Client: An arginine sits on a loop at this site, beside a stretch of strands. The target is a nitroimidazole reductase NimA-like FMN-containing flavoprotein from Actinomycetes, and the design is a 93-residue minibinder.

Target: MTSGSLDVIDVGECYELLASHEVGRIGVNAEHFPLIIPVNYGMDGRTIVIRTHPGTTLTAAAHANVTFEVDEIDRTTRSGWSVLVRGLAEEVGAEHRADLVARTHAAGVAPWAPGEHGNWLRIIPQEVTGRRIVPGRLPWGVDERAYL

Starting binder: GIEVDLEQLGPNRLLVRSTLEIGDEEYYARFLVEKNNPVPGAEYEQKFNTVVENDDSDEDASVDVRVVYRDDRLELISLEVEIDAGEETYEGQ

The two are predicted to dock like this:
């Protein structure tokens, strides 16, 4: 395999990639360690919507700055992309605006069983960055930077 | 105009909820100002983009927020929010 290179993905394409996938990882600061937790998610516009259960680590991360990451890597070609979101996690429940609750339910993985209740996290983006790995695309000596 | 609701989530964590009225539209901005290891009496400026809500849609907003760390808390000095439709500024105490 020849060496790969990193390209910056513009923010519009980052949102397209986020909207086309359904599994990501939320980064949270827990009591003693940062945690990275795989989650199913949906999109409401540019806001990321994640279903939680009461009392989980995700519920405890409400009202905190978090990270969220989605990627797709082809092991054969050693190419792919990664999108990183930095933003505010906000809990949404019955006490919030009715339209916000409805948008959250419509975007996320809703309970399919009658009577199920749960909490939702919405991640309001502040910074969205993306990078693409394209093997052998750049000439020797081109400065490559790690994803930041 | 602009209204601001502030919630202290800890000595270095200030949750800002803002309602902007520009023309006939209302926009809702929410973000957390967090500064690790703040110095008593120091002022900090943070500039970033965020997403604001307007009814069933969202838009990009540019935020310029200034805070001071005193009395073991971040206090808001000013908040400027700019969207395509316009710009509003809030001045704290």
């Amino acid at each position: 395999m020849t060496s790969g290179s990193l390209d910056v993905i513009d923010v519009g394409e980052c949102y397209e990639l986020l909207a086309s996938h359904e599994v990501g990882r939320i980064g949270v600061n827990a009591e003693h360690f940062p945690l990275i937790i795989p989650v199913n998610y949906g999109m409401d516009g540019r806001t990321i919507v994640i279903r939680t259960h009461p009392g989980t680590t995700l519920t405890a991360a409400a009202h905190a700055n978090v990270t969220f990451e989605v990627d797709e890597i082809d092991r054969t070609t050693r190419s792919g992309w990664s999108v990183l979101v930095r933003g505010l996690a906000e809990e949404v429940g019955a006490e919030h605006r009715a339209d916000l609750v409805a948008r959250t339910h419509a975007a996320g993985v809703a309970p399919w069983a009658p009577g199920e209740h749960g909490n939702w996290l919405r991640i309001i983006p502040q910074e969205v960055t993306g990078r693409r790995i394209v093997p052998g695309r750049l000439p020797w000596g081109v400065d490559e930077r790690a994803y930041l | 105009g602009i209204e601001v609701d502030l919630e202290q989530l800890g000595p270095n964590r200030l949750l800002v909820r803002s309602t902007l009225e520009i023309g006939d539209e209302e926009y809702y901005a929410r973000f957390l100002v967090e500064k690790n290891n703040p110095v008593p009496g120091a002022e900090y400026e943070q500039k970033f983009n965020t997403v604001v809500e307007n009814d069933d849609s969202d838009e990009d907003a540019s935020v310029d927020v200034r805070v001071v760390y005193r009395d073991d808390r971040l206090e808001l000095i000013s908040l400027e929010v700019e969207i395509d439709a316009g710009e509003e500024t809030y001045e704290g105490q």

Consultant: That is target Arg46, which forms salt bridges with binder Asp58 and Asp60. Nothing here is measured: the structures and all effects on binding are a model's predictions.

Client: What happens with Leu32 to Thr, Val51 to Met and Asp56 to Gln in the binder?

Consultant: The calculation strongly disfavors this candidate. In the parent, meaning the best design so far, Leu32 rests against target Ala64 and Asn65, Val51 meets target Arg46 and Pro125, and Asp56 only grazes target Arg103. The candidate has no reliable placement. Disturbed packing is a plausible cause, but the changes cannot be separated.

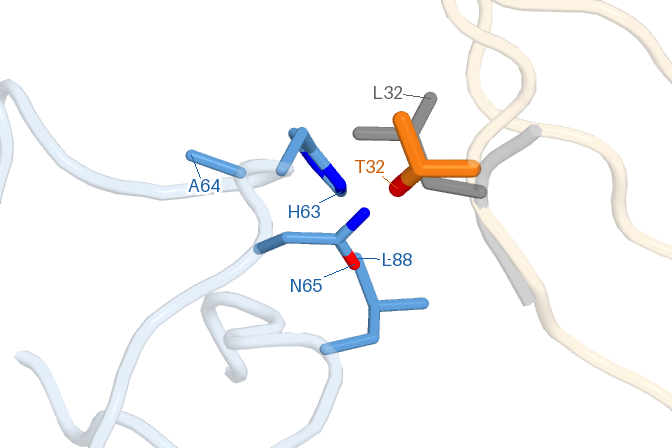
Leu32 to Thr overlaid on the parent's pose, with the old side chain gray, the new one orange, and target His63, Ala64, Asn65 and Leu88 blue. The close-ups each come from a single predicted structure, whose polar contacts are dashed; only those that persist from model to model count as bonds in the text.

Client: How about Thr50 to Ser with Gly92 to Ala?

Consultant: That pair is strongly disfavored too. Binder Thr50 hydrogen-bonds to the backbone of target Pro125, while Gly92 lies in a loop with no lasting target contact. Serine keeps the hydroxyl, so the contacts do not explain why the modelled complex becomes uncertain.

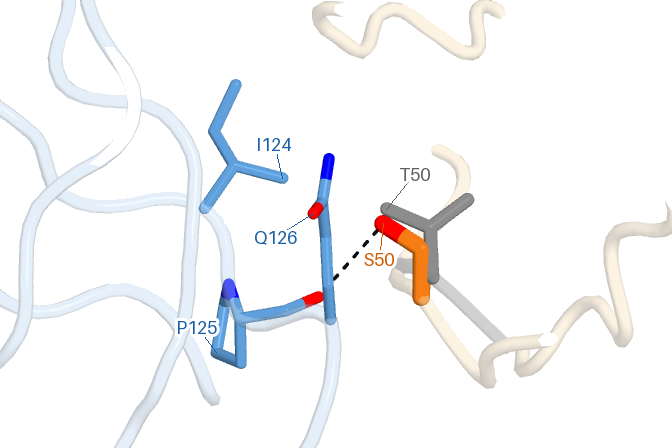
Thr50 to Ser beside target Ile124, Pro125 and Gln126.

Client: And Pro40 to Asp, Phe48 to Ile and Asp60 to Val?

Consultant: The calculation disfavors them. Binder Phe48 lies against target Gln126, Asp60 pairs with target Arg46, and Pro40 is in a loop outside the interface. No dependable arrangement emerges for the candidate. Losing the ring or the charge could matter, as could loosening the loop.

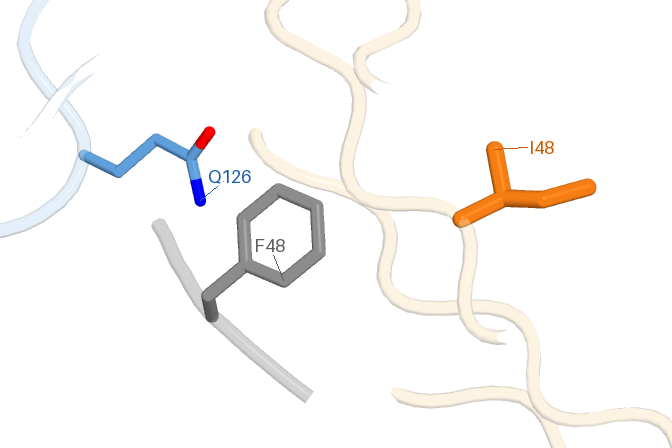
Phe48 to Ile overlaid on the parent's pose, with target Gln126.

Client: What of Arg17 to Lys and Glu53 to Val?

Consultant: The calculation is about indifferent, so the parent stays. Binder Arg17 brushes target His63, and Glu53 makes a salt bridge with target Arg122. Neither replacement holds a contact, which suggests that this bridge is dispensable. Exposed ion pairs often contribute little, because water competes for both charges.

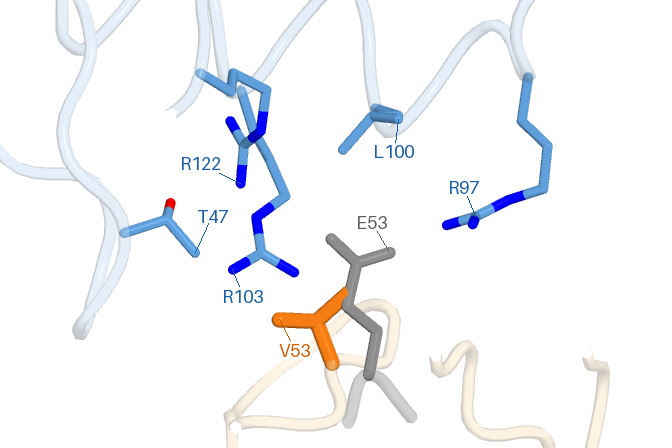
Glu53 to Val with target Thr47, Arg103 and Arg122 among the residues drawn.

Client: Suppose the changes are Leu32 to Gln and Asn49 to Tyr.

Consultant: They are heavily disfavored. Leu32, on the binder's third strand, covers target Ala64 and Asn65, whereas Asn49, on the fourth, only skims target Pro125 and Gln126. The new contacts cannot be read with confidence. A polar amide may suit the alanine's methyl group poorly, though the bulky tyrosine could also interfere.

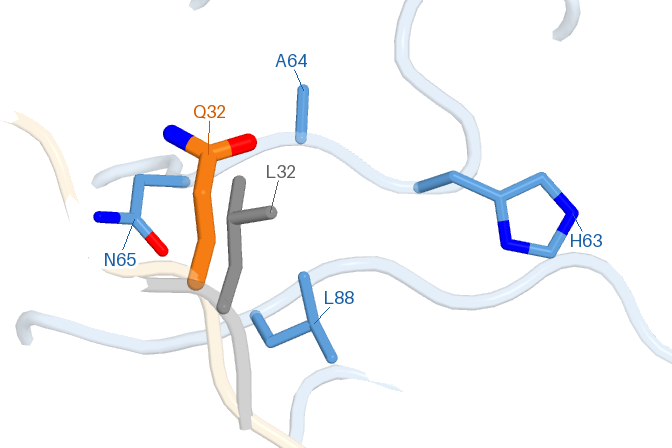
Leu32 to Gln near target His63, Ala64, Asn65 and Leu88.

Client: How do Leu32 to Thr, Phe48 to Gln and Glu53 to Gln fare?

Consultant: The calculation disfavors them by a wide margin and finds no convincing docked position. The hydrophobic side chains that meet target Ala64, Asn65 and Gln126 both become polar, and the charge facing target Arg122 disappears. Since Glu53 proves replaceable in an earlier candidate, I suspect the other two changes.

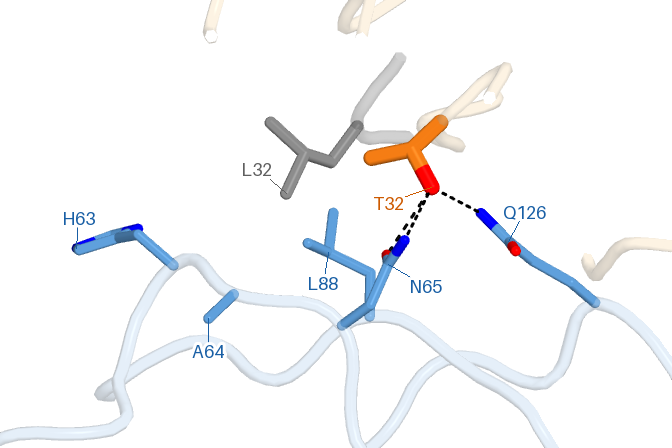
Leu32 to Thr with target His63, Ala64, Asn65, Leu88 and Gln126.

Client: What about Thr50 to Ser together with Asp60 to Val?

Consultant: This candidate is favored by the calculation and becomes the parent. Binder Ser50 gives up the hydrogen bond to target Pro125 and lightly touches that residue and its neighbors. Binder Val51 now bonds to Pro125, backbone to backbone. On the fifth strand, Val60 leans on target Arg46 in place of the salt bridge, plausibly because arginine offers a hydrocarbon stem as well as a charge. Better strand pairing may explain the gain. Both changes also occur in disfavored candidates, so their context appears to matter.

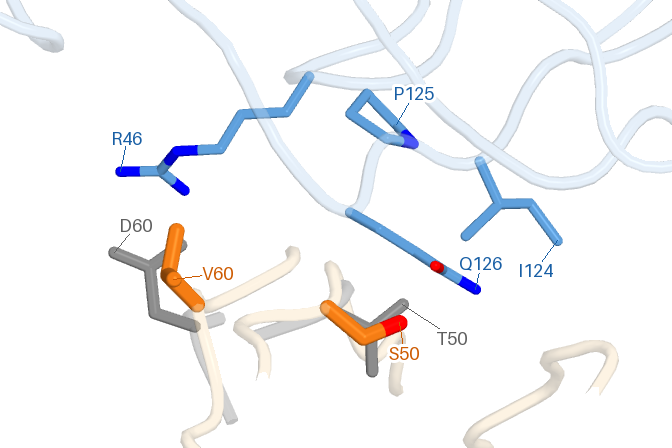
Thr50 to Ser and Asp60 to Val with target Arg46, Ile124, Pro125 and Gln126.

Client: On that parent, what do Phe48 to Met and Arg66 to Lys do?

Consultant: The calculation favors them, and both carry forward. Met48 lies against target Gln126 as the ring does in the parent, and binder position 66 has no stable contact either way. Binder Asn49 gains a main-chain hydrogen bond with Gln126, and binder Phe31 also settles against that glutamine. Flexible methionine may let the strands pair more closely, although its effect is not isolated.

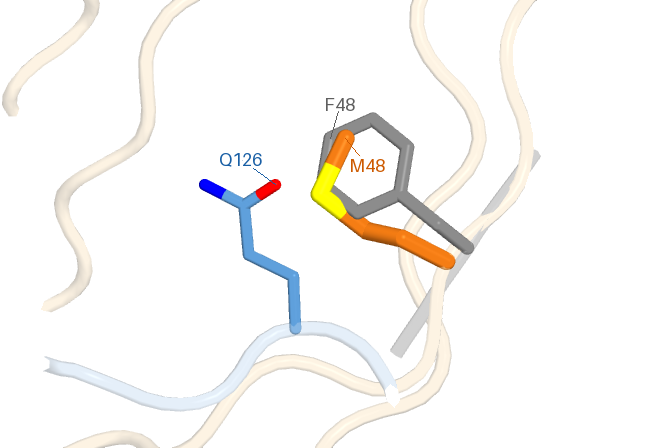
Phe48 to Met beside target Gln126.

Client: And Leu15 to Val, Arg30 to Gln and Glu53 to Ile?

Consultant: They are strongly disfavored, with no trustworthy complex. Binder Arg30 stretches across target Leu88, Glu90 and Ile124 and forms a salt bridge with Glu90, despite the nearby positive charge of target Arg122. Glutamine is shorter and neutral. That is my main suspect, because Leu15 hardly reaches target Leu88 and the Glu53 bridge seems expendable, at least in the starting design.

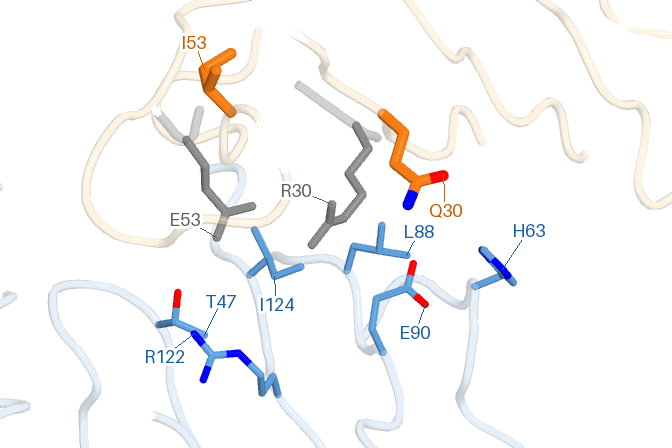
Arg30 to Gln and Glu53 to Ile near target Leu88, Glu90, Arg122 and Ile124.

Client: What comes of Glu34 to Ala and Gln46 to Met?

Consultant: The pair is disfavored by the calculation. Before and after, binder position 34 just brushes target Asn65, and binder position 46 just brushes target Gln126. Elsewhere, binder Ser50 gains packing against Gln126, while binder Arg30 loses it against target Leu88. That loss might contribute, but the changed residues' own contacts offer no explanation.

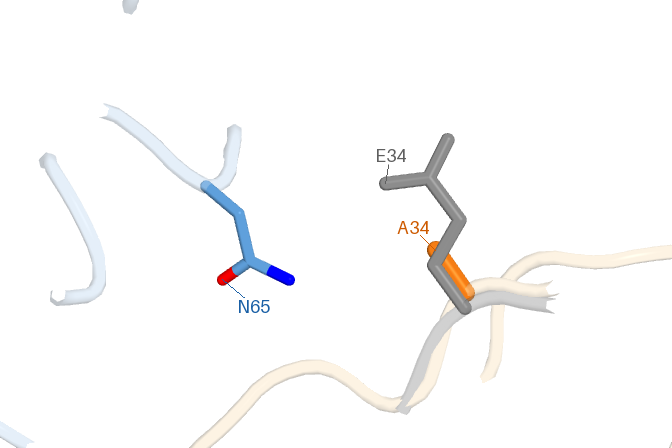
Glu34 to Ala beside target Asn65.

Client: How about Asn49 to Leu, Val51 to Tyr and Val60 to Asp?

Consultant: The calculation heavily disfavors this set and leaves its placement unresolved. In the parent, Asn49 and Val51 pair with the backbone of target Gln126 and Pro125, and Val60 now only grazes target Arg46. Backbone bonds can survive a substitution, but tyrosine may be too large for the space by Arg46 and Pro125, pushing the strands apart. The other changes may share the blame.

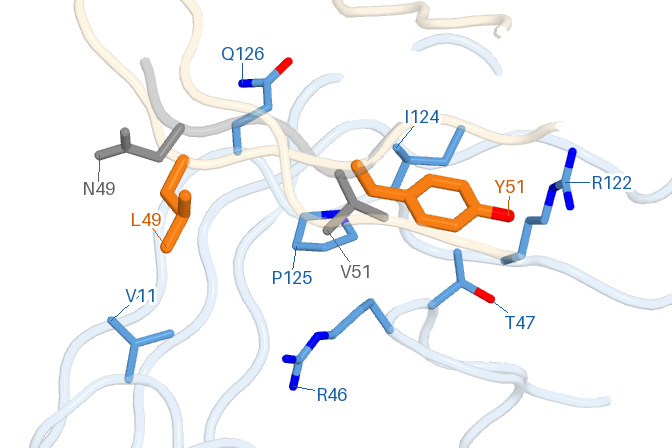
Val51 to Tyr and Asn49 to Leu near target Arg46, Ile124, Pro125 and Gln126.

Client: What about Ser18 to Ala, Ala29 to Leu and Gly92 to Ala?

Consultant: These are favored, giving a new parent. None of these positions steadily touches the target, before or after, and binder Phe31 loses its contact with target Gln126. The interface therefore does not explain the gain. A firmer binder fold is one possibility.

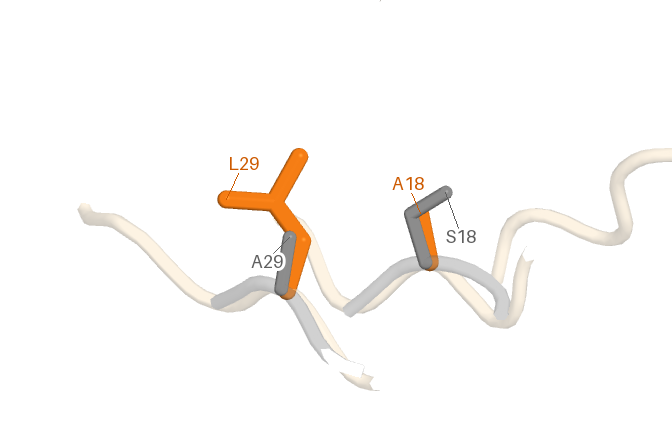
Ser18 to Ala and Ala29 to Leu, with no target residue near enough to draw.

Client: And Met48 to Phe with Val51 to Asn?

Consultant: That candidate is strongly disfavored and has no credible docking. Met48 sits against target Gln126, while Val51 both packs against target Arg46 and Pro125 and bonds to the proline's backbone. Asparagine is polar and less suited to a strand than valine, so it may undermine both roles. Restoring phenylalanine could also undo the earlier gain.

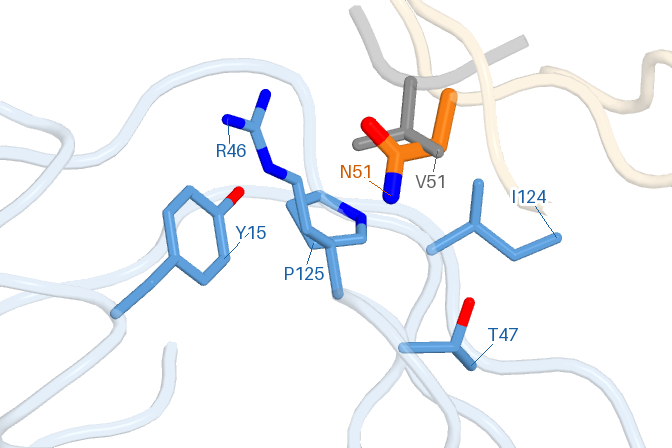
Val51 to Asn with target Tyr15, Arg46, Thr47, Ile124 and Pro125.

Client: What do Leu9 to Tyr and Asp56 to Leu give?

Consultant: A candidate that the calculation disfavors. Tyr9 rests against target His63, which the parent's leucine scarcely reaches, and binder Phe31 regains contact with target Gln126. Binder position 56 has no lasting contact in either form. The added contacts do not account for the result, though an exposed leucine in the loop might carry a cost.

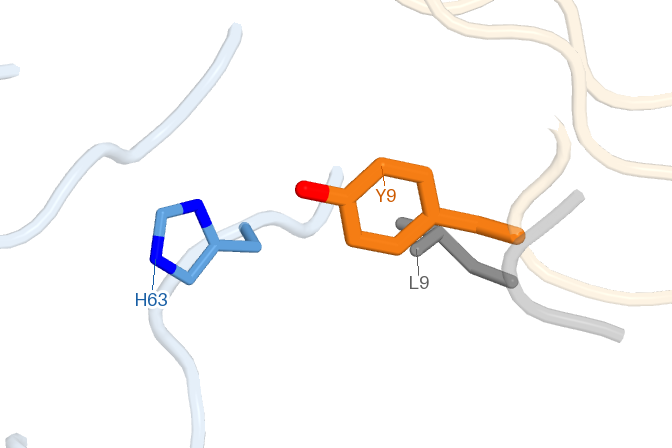
Leu9 to Tyr beside target His63.

Client: How do Leu15 to Ile, Leu32 to Phe and Glu34 to Arg fare?

Consultant: They are strongly disfavored, and the binder's position becomes uncertain. Leu15 lightly touches target His63 and Leu88, and Glu34 lightly touches target Asn65. Leu32 is more engaged, packing against target Ala64 and Asn65 with a backbone hydrogen bond to the latter. A rigid ring may not fit there, although the accompanying changes cloud that inference.

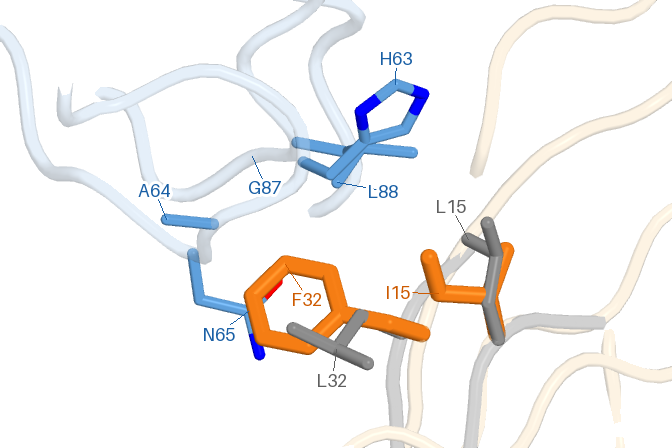
Leu32 to Phe and Leu15 to Ile overlaid on the parent's pose, near target His63, Ala64, Asn65 and Leu88.

Client: Which design is best overall?

Consultant: The one carrying Ser18 to Ala, Ala29 to Leu, Phe48 to Met, Thr50 to Ser, Asp60 to Val, Arg66 to Lys and Gly92 to Ala. The calculation strongly favors it over the start, and its interface is predicted with confidence.

Final binder: GIEVDLEQLGPNRLLVRATLEIGDEEYYLRFLVEKNNPVPGAEYEQKMNSVVENDDSDEVASVDVKVVYRDDRLELISLEVEIDAGEETYEAQ

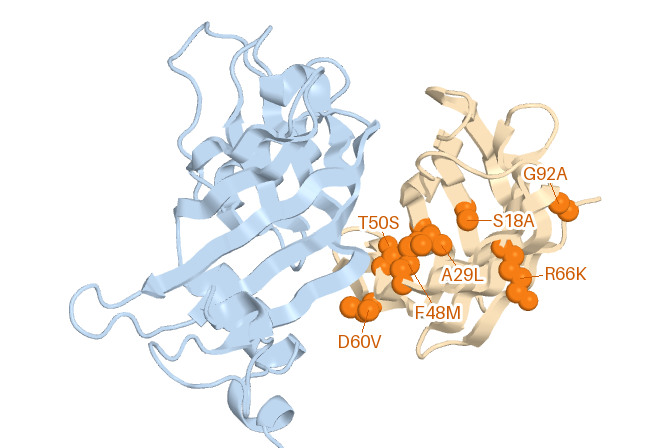
The final complex, with the target pale blue, the binder pale orange and side chains that differ from the start as orange spheres.

Client: So what does this target want from a binder?

Consultant: The predictions favor a strand that pairs with the backbone of target Pro125 and Gln126 through binder Val51 and Asn49, with a compact hydrophobic side chain at 51 and a flexible one, methionine, at 48. Around target Arg46, they favor binder Asp58 for charge and hydrogen bonds, with Val60 for packing when Ser50 accompanies it. Binder Leu32 supplies a medium aliphatic group against target Ala64 and Asn65. Long, positive binder Arg30 reaches target Leu88 and Glu90, and binder Arg13 bonds to the backbone of target His63. The bridge from binder Glu53 to target Arg122 looks optional.

The predictions argue against polar or aromatic replacements at binder position 32, larger or polar ones at 51, and a shorter, neutral residue at 30. Each of those warnings is an inference from changes made in combination.